Mutations in a minibinder against a Streptomyces alpha/beta fold hydrolase

A histidine in a helix is the only aromatic residue at the binding site on this target, an alpha/beta fold hydrolase from Streptomyces. From that helix, a proline-containing loop leads into the strand that ends the target chain. The binder is an 82-residue miniprotein. All structures and outcomes described here are computed, and none has been measured in an experiment.

Target sequence: MPENTARVRRDVGRYVNDALRDRYFAAADVLYAMGAPARSETDVETSFGTTHVYRYGPADPAAESRTPIVLIHGAGYSSAMWYPNTPGLSLDRPVYALDTPGDANRSVHREPMWQPERAAQWMDEALDALGLDKVHLVGSSYGGWLVLNQAHRRPGRLASVTALD

Starting binder sequence: SSNGMIIIIVDFDSDTEVTVTMRHRDKRVVIKYDSSTKIYKVYEYDGDSDEPREVSERRVSKDDFTLEDMLKILAEYLGIDY

Modelled complex:
């Protein structure tokens, strides 16, 4: 078959993937708009790719030094799922929501981290890159497993963990 | 499997003390473990009461008493599989 046919198929697949990506993030943007406005978004580098992070609050500037909350979403979700929680949680302390690698979110997953030790390494590297020496981790569903795994393997940065299953 | 949300809270109270809470439905059970003495205590709460009842006190003989061990104990008190 001519090279033209192969090029067309590759280009068509690319457009379909881009179109699906754009529709997904447009839907996610609706959910983010229902929660607290993020003060910033940043990408941090880890051994497993980049992790996209949303930062919220505190509404009270005097609370900037309080132990932050770090939110870890469940499988098949993104940090958008926290929209009902970000307004209340971020009134009186910093809140970070992390997009876990490998889900449909803004993080870029370049290396597998399905092994428990790699997941703990990813979390520790992400927290370190954010300069967070002590945190309250909160995880839902699969994110609940991630935060309990962190408590087991690498508790040094943890003031507490909460798993919601 | 069990119905309803399970909530687990691990509080790192100090370098040697951890408090682990497991909540399912309207039941709440807590372990307080001190690694320096190797003693854990289990507390049950009745409904929304703020007054716990100590229901167990044990000295751990094994060297590697883990979070997984504590979660299994808590699940037994709640009557759930975890």
């Amino acid at each position: 078959m001519p090279e033209n046919t192969a090029r067309v198929r590759r280009d068509v697949g690319r457009y379909v993937n881009d179109a699906l990506r754009d529709r997904y993030f447009a839907a996610a943007d609706v959910l983010y708009a229902m929660g607290a406005p993020a003060r910033s978004e940043t990408d941090v580098e880890t051994s497993f790719g980049t992790t996209h992070v949303y930062r919220y609050g505190p509404a009270d500037p005097a609370a900037e030094s309080r132990t932050p909350i770090v939110l870890i979403h469940g499988a098949g979700y993104s940090s958008a799922m926290w929209y009902p929680n970000t307004p209340g949680l971020s009134l009186d302390r910093p809140v970070y929501a992390l997009d876990t690698p490998g889900d449909a979110n803004r993080s870029v997953h370049r290396e597998p981290m399905w092994q428990p030790e790699r997941a703990a390494q990813w979390m520790d590297e992400a927290l370190d890159a954010l300069g967070l020496d002590k945190v309250h981790l909160v995880g839902s569903s699969y994110g609940g497993w991630l935060v309990l795994n962190q408590a087991h393997r690498r508790p040094g940065r943890l003031a507490s963990v909460t798993a919601l299953d | 499997s069990s119905n309803g949300m399970i909530i687990i809270i691990v509080d790192f109270d100090s370098d040697t003390e951890v408090t682990v809470t497991m909540r399912h439905r309207d039941k709440r059970v807590v372990i307080k473990y001190d690694s320096s003495t190797k003693i854990y205590k289990v507390y049950e709460y009745d409904g929304d009461s703020d007054e716990p009842r100590e229901v167990s006190e044990r000295r751990v003989s094994k060297d590697d008493f883990t979070l997984e061990d504590m979660l299994k104990i808590l699940a037994e008190y709640l009557g759930i599989d975890y």

In the starting model, the binder's first strand pairs with the target's terminal strand. Backbone hydrogen bonds join binder Ile6 to target Asp165, Ile8 to Ala163, Val10 to Val161 and Phe12 to Ala159. Among the binder's side chains, Ile7 rests on Leu164, Ile8 on Leu148 and Val10 on Val161, while Phe12 lies against Ala151, Pro155, Leu158 and Ala159. The site's histidine is His152.

Each trial mutates the parent, meaning the best design so far, and is compared with it. Throughout, residues numbered up to 82 belong to the binder, and those from 148 to 165 belong to the target.

Trial 1. With Asp11Asn + Leu71Ile, predicted affinity rises. Position 11, in the binder's first strand, only grazes target Ala159 and Ser160 as either aspartate or asparagine, so the mutation removes a charge without altering contacts. In the binder's first helix, Leu71 has no consistent contact with the target, whereas Ile71 just reaches Leu148. A closer nonpolar fit there could explain the gain, but the contact is faint and this trial does not separate the mutations. Both are carried forward in the new parent.

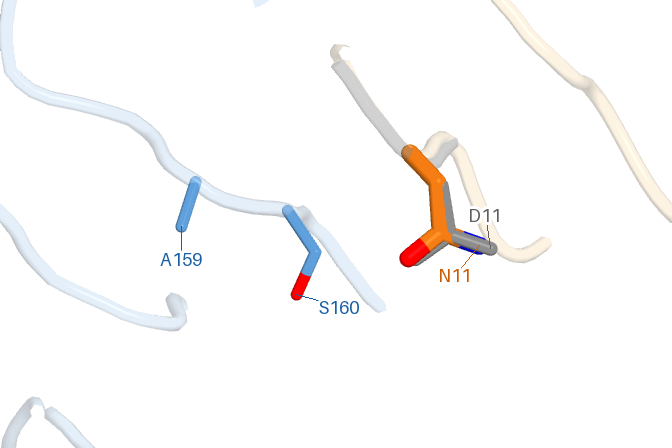
Asp11Asn beside target Ala159 and Ser160, with the old side chain in gray, the new one in orange and target residues in blue. Here and below, any dashes link polar atoms that lie close in one sampled model; the text counts only contacts that most of the models share.

Trial 2. Ile7Tyr is predicted to impair binding. Both side chains lie against target Leu164 from the binder's first strand, so the contacts do not explain the loss. A compact, beta-branched isoleucine may suit this place in the paired strands better than a long aromatic ring with a polar tip. The parent keeps Ile7.

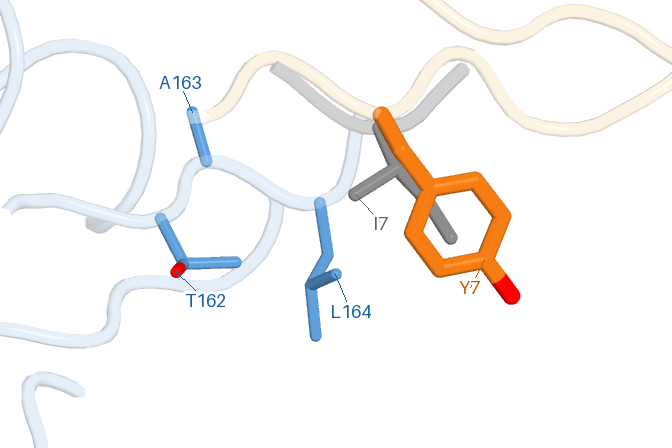
Ile7Tyr with target Thr162, Ala163 and Leu164.

Trial 3. Leu67Asp leaves predicted affinity about where it was. Leu67, in the binder's first helix, brushes target Leu148, Ala151 and His152. Aspartate instead sits against His152 and forms a hydrogen bond with it, a natural pairing of carboxylate and imidazole. The bond may only repay the lost nonpolar contact and the cost of drawing a charge out of water. The mutation is not adopted.

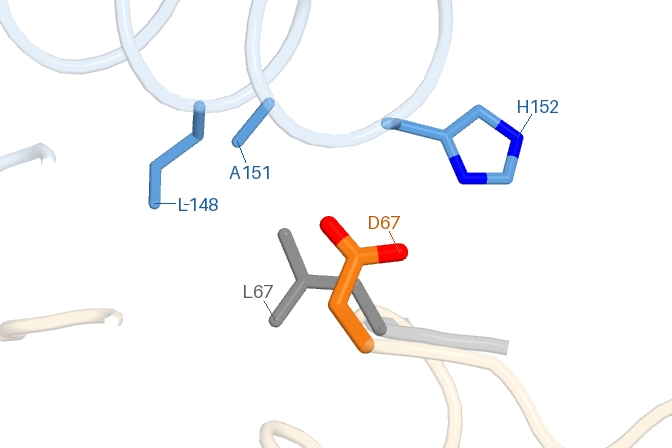
Leu67Asp with target Leu148, Ala151 and His152.

Trial 4. Val10His + Leu67Ile is predicted to destabilize the complex severely. The binder adopts a different pose, in which position 10 has lost both its backbone hydrogen bond and its side-chain contact with target Val161. His10 merely skims Asp165, at the far end of the target strand, and Ile67 has no lasting contact. A larger, polar ring plausibly fits badly where valine meets valine, although the mutation at 67 may share the responsibility. Both are discarded.

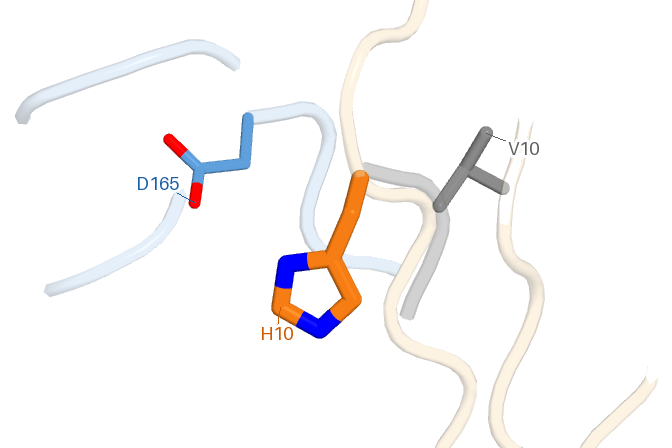
Val10His with target Asp165, the old binder superimposed on the new pose.

Trial 5. Ile9Thr + Asn11Asp makes no appreciable difference to predicted binding. In the binder's first strand, Ile9 leans on target Thr162, and Thr9 replaces that contact with a hydrogen bond to the same residue. The restored Asp11 lies as loosely by Ala159 and Ser160 as the asparagine does. Either both mutations matter little or their effects cancel. The parent stays as it is.

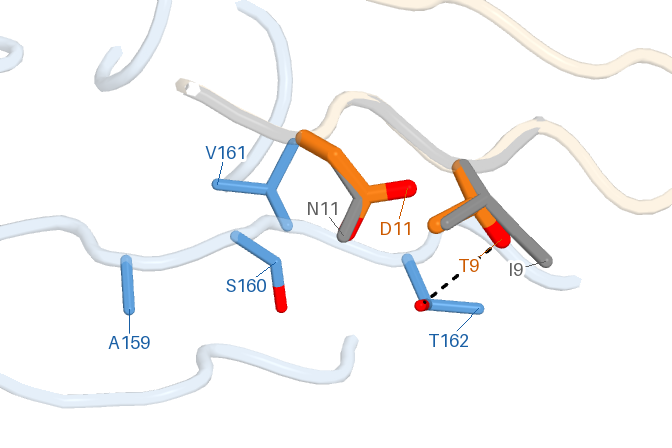
Ile9Thr + Asn11Asp with target Ala159, Ser160, Val161 and Thr162.

Trial 6. On its own, Ile9Thr is also predicted to be neutral. The hydrogen bond to target Thr162 again replaces nonpolar contact. That threonine offers both a methyl and a hydroxyl group, which may be why either neighbor suits it. Read with trial 5, this result suggests that aspartate and asparagine are near equivalents at position 11, pointing indirectly to Leu71Ile as the likelier source of the gain in trial 1. Ile9 is retained.

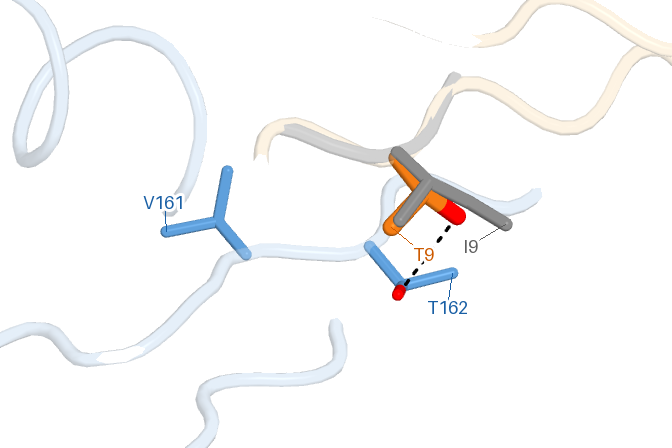
Ile9Thr with target Val161 and Thr162.

Trial 7. Predicted affinity holds steady with Ile6Leu. At this end of the binder's first strand, both residues make the same backbone hydrogen bond with target Asp165. Because the interaction runs through the main chain, the branching of the side chain probably matters little. The parent is unchanged.

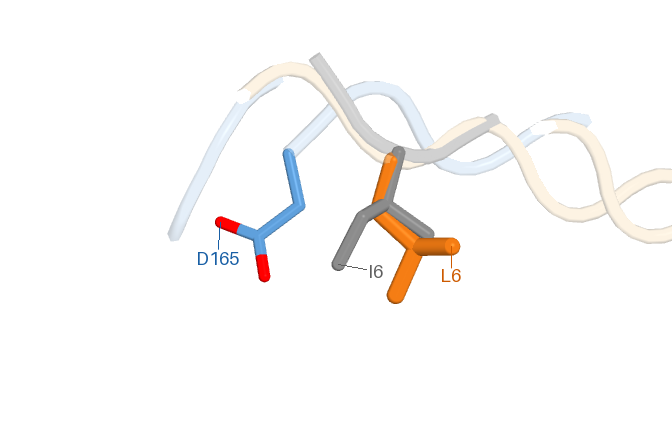
Ile6Leu with target Asp165.

Trial 8. Phe12Tyr + Leu67Ile lowers predicted affinity. Tyr12 still lies against target Pro155 and Leu158, but it trades the phenylalanine's nonpolar contact with Ala151 for a hydrogen bond to that residue's backbone. The strand hydrogen bond to Ala159 disappears, as does the side-chain contact between binder Val10 and target Val161. Ile67 loses the leucine's light touch on the target helix. Accommodating the added hydroxyl may shift the ring and loosen the adjoining strand, though the effect of Leu67Ile cannot be separated out. Neither mutation is kept.

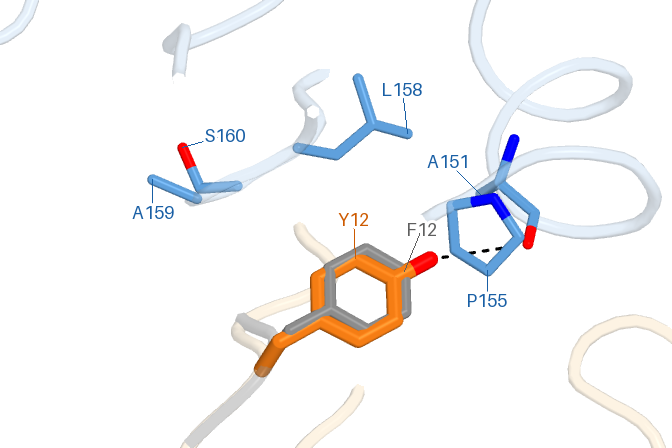
Phe12Tyr with target Ala151, Pro155, Leu158, Ala159 and Ser160.

Trial 9. For Gly4Arg + Ile8Leu, predicted affinity falls. Gly4, in the loop before the binder's first strand, sits at the margin of target Asp165, and arginine makes no persistent contact there despite its complementary charge. Leu8 preserves both the contact with Leu148 and the backbone hydrogen bond to Ala163. These small differences do not clearly account for the result. The loss of glycine's flexibility or leucine's lower preference for strands could each contribute. The parent keeps Gly4 and Ile8.

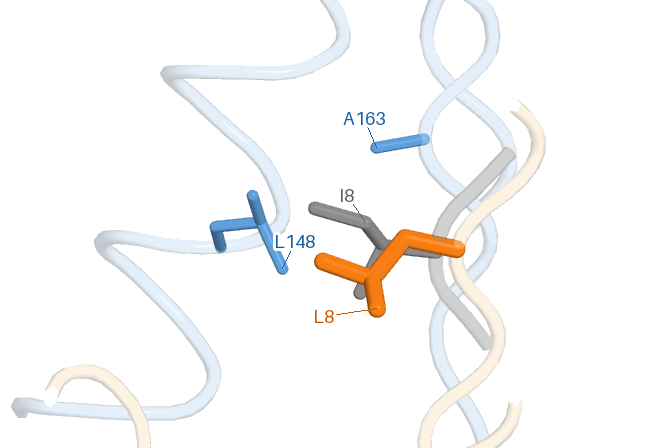
Ile8Leu with target Leu148 and Ala163.

Trial 10. Phe12Leu is predicted to impair binding drastically. The binder moves to another pose, and position 12 leaves target Ala151, Pro155 and Leu158, gives up its backbone bond to Ala159, and ends up barely within reach of Asp165. Since this is a single mutation, the loss can be assigned to position 12. Nonpolar character alone is evidently insufficient, and the broad, flat ring is probably needed to fill the space between the target's helix and loop. Phe12 stays.

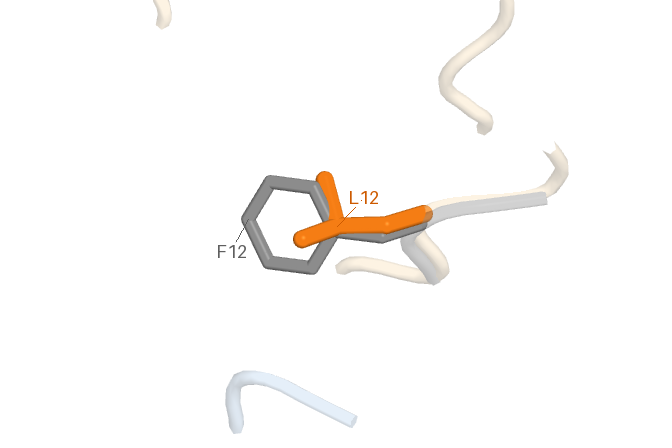
Phe12Leu, with the old binder superimposed on the new pose and no target residue close enough to be drawn.

Trial 11. Arg25Lys has essentially no effect on the predicted stability of the complex. Neither residue engages the target from this binder loop, and the positive charge is conserved, so little change would be expected. The mutation is set aside.

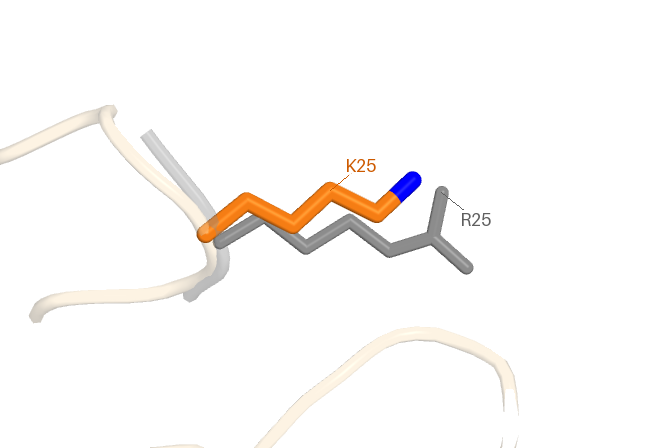
Arg25Lys, with no target residue close enough to be drawn.

Trial 12. Ile8Thr gives about the same predicted affinity as the parent. The smaller threonine no longer rests on target Leu148, but the backbone hydrogen bond to Ala163 remains. That side-chain contact therefore appears dispensable. Threonine shares isoleucine's beta branch and the leucine of trial 9 does not, so support for the strand may count for more than nonpolar bulk, although the accompanying Gly4Arg leaves that comparison uncertain. Ile8 remains in the parent.

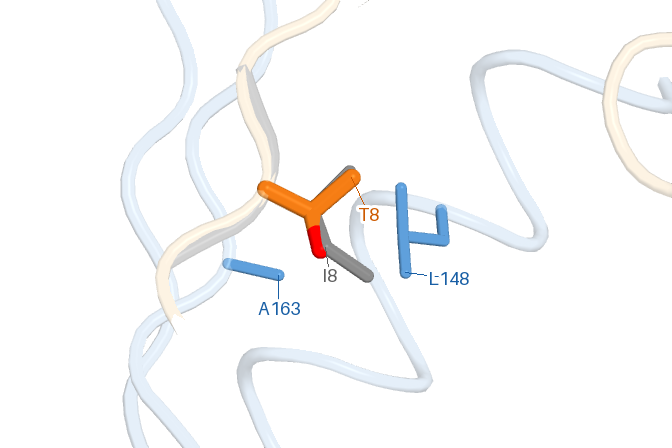
Ile8Thr with target Leu148 and Ala163.

Trial 13. Predicted affinity falls sharply with Val10Ala + Tyr82Leu. Ala10 keeps the backbone hydrogen bond to target Val161 but loses the side-chain contact. At the binder's C-terminus, Leu82 gives up the tyrosine's glancing contacts with Leu148 and Asp165. Binder Phe12 gains contact with Ser160, which does not make up the difference. Together with trial 4, this suggests that position 10 needs a nonpolar side chain of about valine's size, but both trials include a second mutation. The pair is rejected.

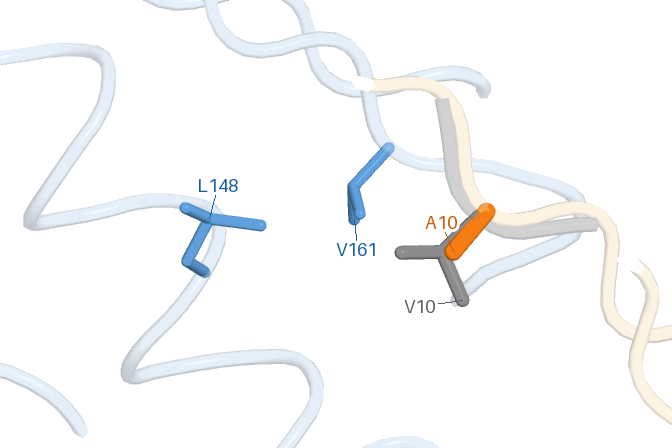
Val10Ala with target Leu148 and Val161.

Trial 14. Met5Leu is predicted neither to improve nor to impair binding noticeably. From the loop just before the binder's first strand, Met5 lightly touches target Leu164 and Asp165, and leucine settles more closely against both. Extra contact at the end of the target chain may be worth little if this region is mobile. The parent keeps Met5.

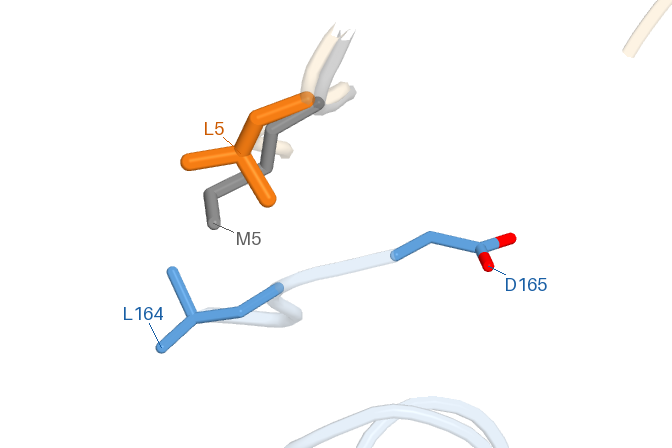
Met5Leu with target Leu164 and Asp165.

Trial 15. Glu68Tyr is predicted to stabilize the complex. Glu68, in the binder's first helix, makes no sustained contact with the target, whereas tyrosine lies against His152. Binder Tyr82 also comes to rest on Asp165. An aromatic ring offers a broad surface to the imidazole, and the gain plausibly comes from adding this contact at a previously unused position while the strand pairing stays intact. The mutation is carried forward in the new parent.

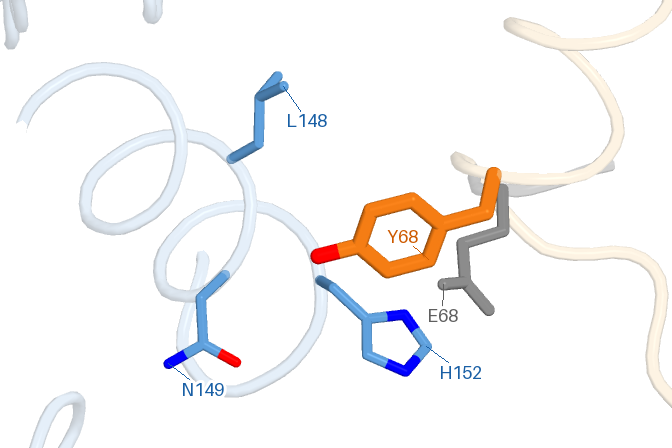
Glu68Tyr with target Leu148, Asn149 and His152.

Trial 16. Asp48Met + Val60Ala leaves predicted binding much the same. Both positions are in binder loops, and neither holds a contact with the target before or after mutation. Removing a charge at one and shortening the side chain at the other apparently has little bearing on the interface. Neither is adopted.

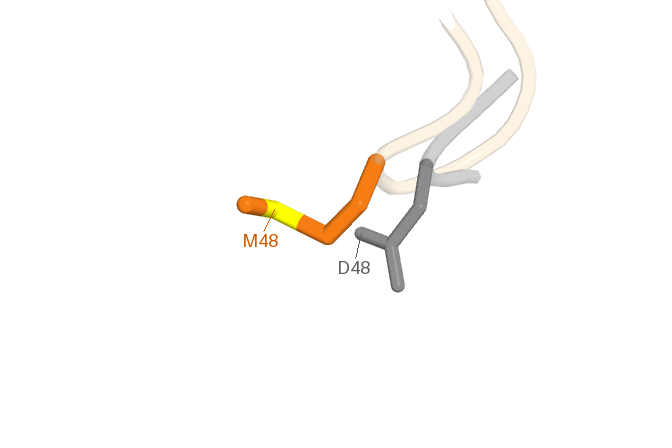
Asp48Met, with no target residue close enough to be drawn.

The best design overall is the one from trial 15, which differs from the start by Asp11Asn + Glu68Tyr + Leu71Ile. Its predicted binding is far better than that of the starting design, and its interface is modelled with confidence.

Final binder sequence: SSNGMIIIIVNFDSDTEVTVTMRHRDKRVVIKYDSSTKIYKVYEYDGDSDEPREVSERRVSKDDFTLYDMIKILAEYLGIDY

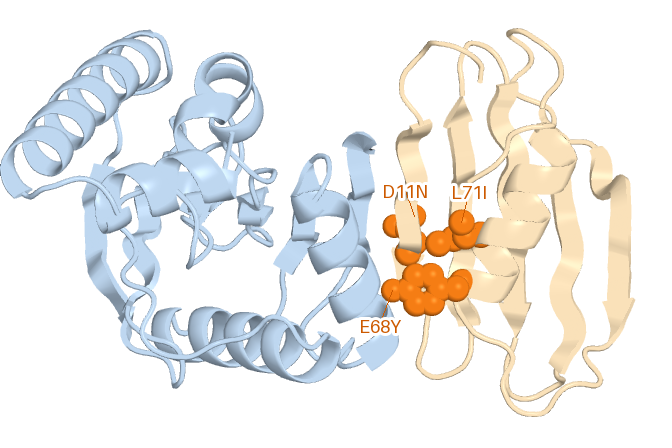
The whole final complex, with the target in pale blue, the binder in pale orange and the side chains that differ from the start as orange spheres.

Against this target, the predictions favor a binder strand that pairs with the target from Ala159 to Asp165 through the backbone of positions 6, 8, 10 and 12. The clearest side-chain preference is for phenylalanine at 12, set against Ala151, Pro155 and Leu158. Isoleucine is preferred to tyrosine at 7, beside Leu164, and valine appears to suit position 10, opposite Val161. Other strand positions are more permissive, accepting leucine at 6, threonine at 8 or 9, and either aspartate or asparagine at 11.

The predictions also favor covering the target's helix, with tyrosine at 68 against His152 and probably isoleucine at 71 against Leu148. In the final model, binder Thr66 and Leu67 extend this patch over His152 and Ala151, while Met5 and Tyr82 meet Leu164 and Asp165 at the target's chain end. The models argue against replacing the ring at 12 with leucine or placing tyrosine at 7 and, less certainly, against a hydroxyl on the ring at 12 or a smaller or polar residue at 10. Exchanging nonpolar contact for a side-chain hydrogen bond brings no predicted gain at 9 or 67, and neither do the mutations tried in loops away from the interface.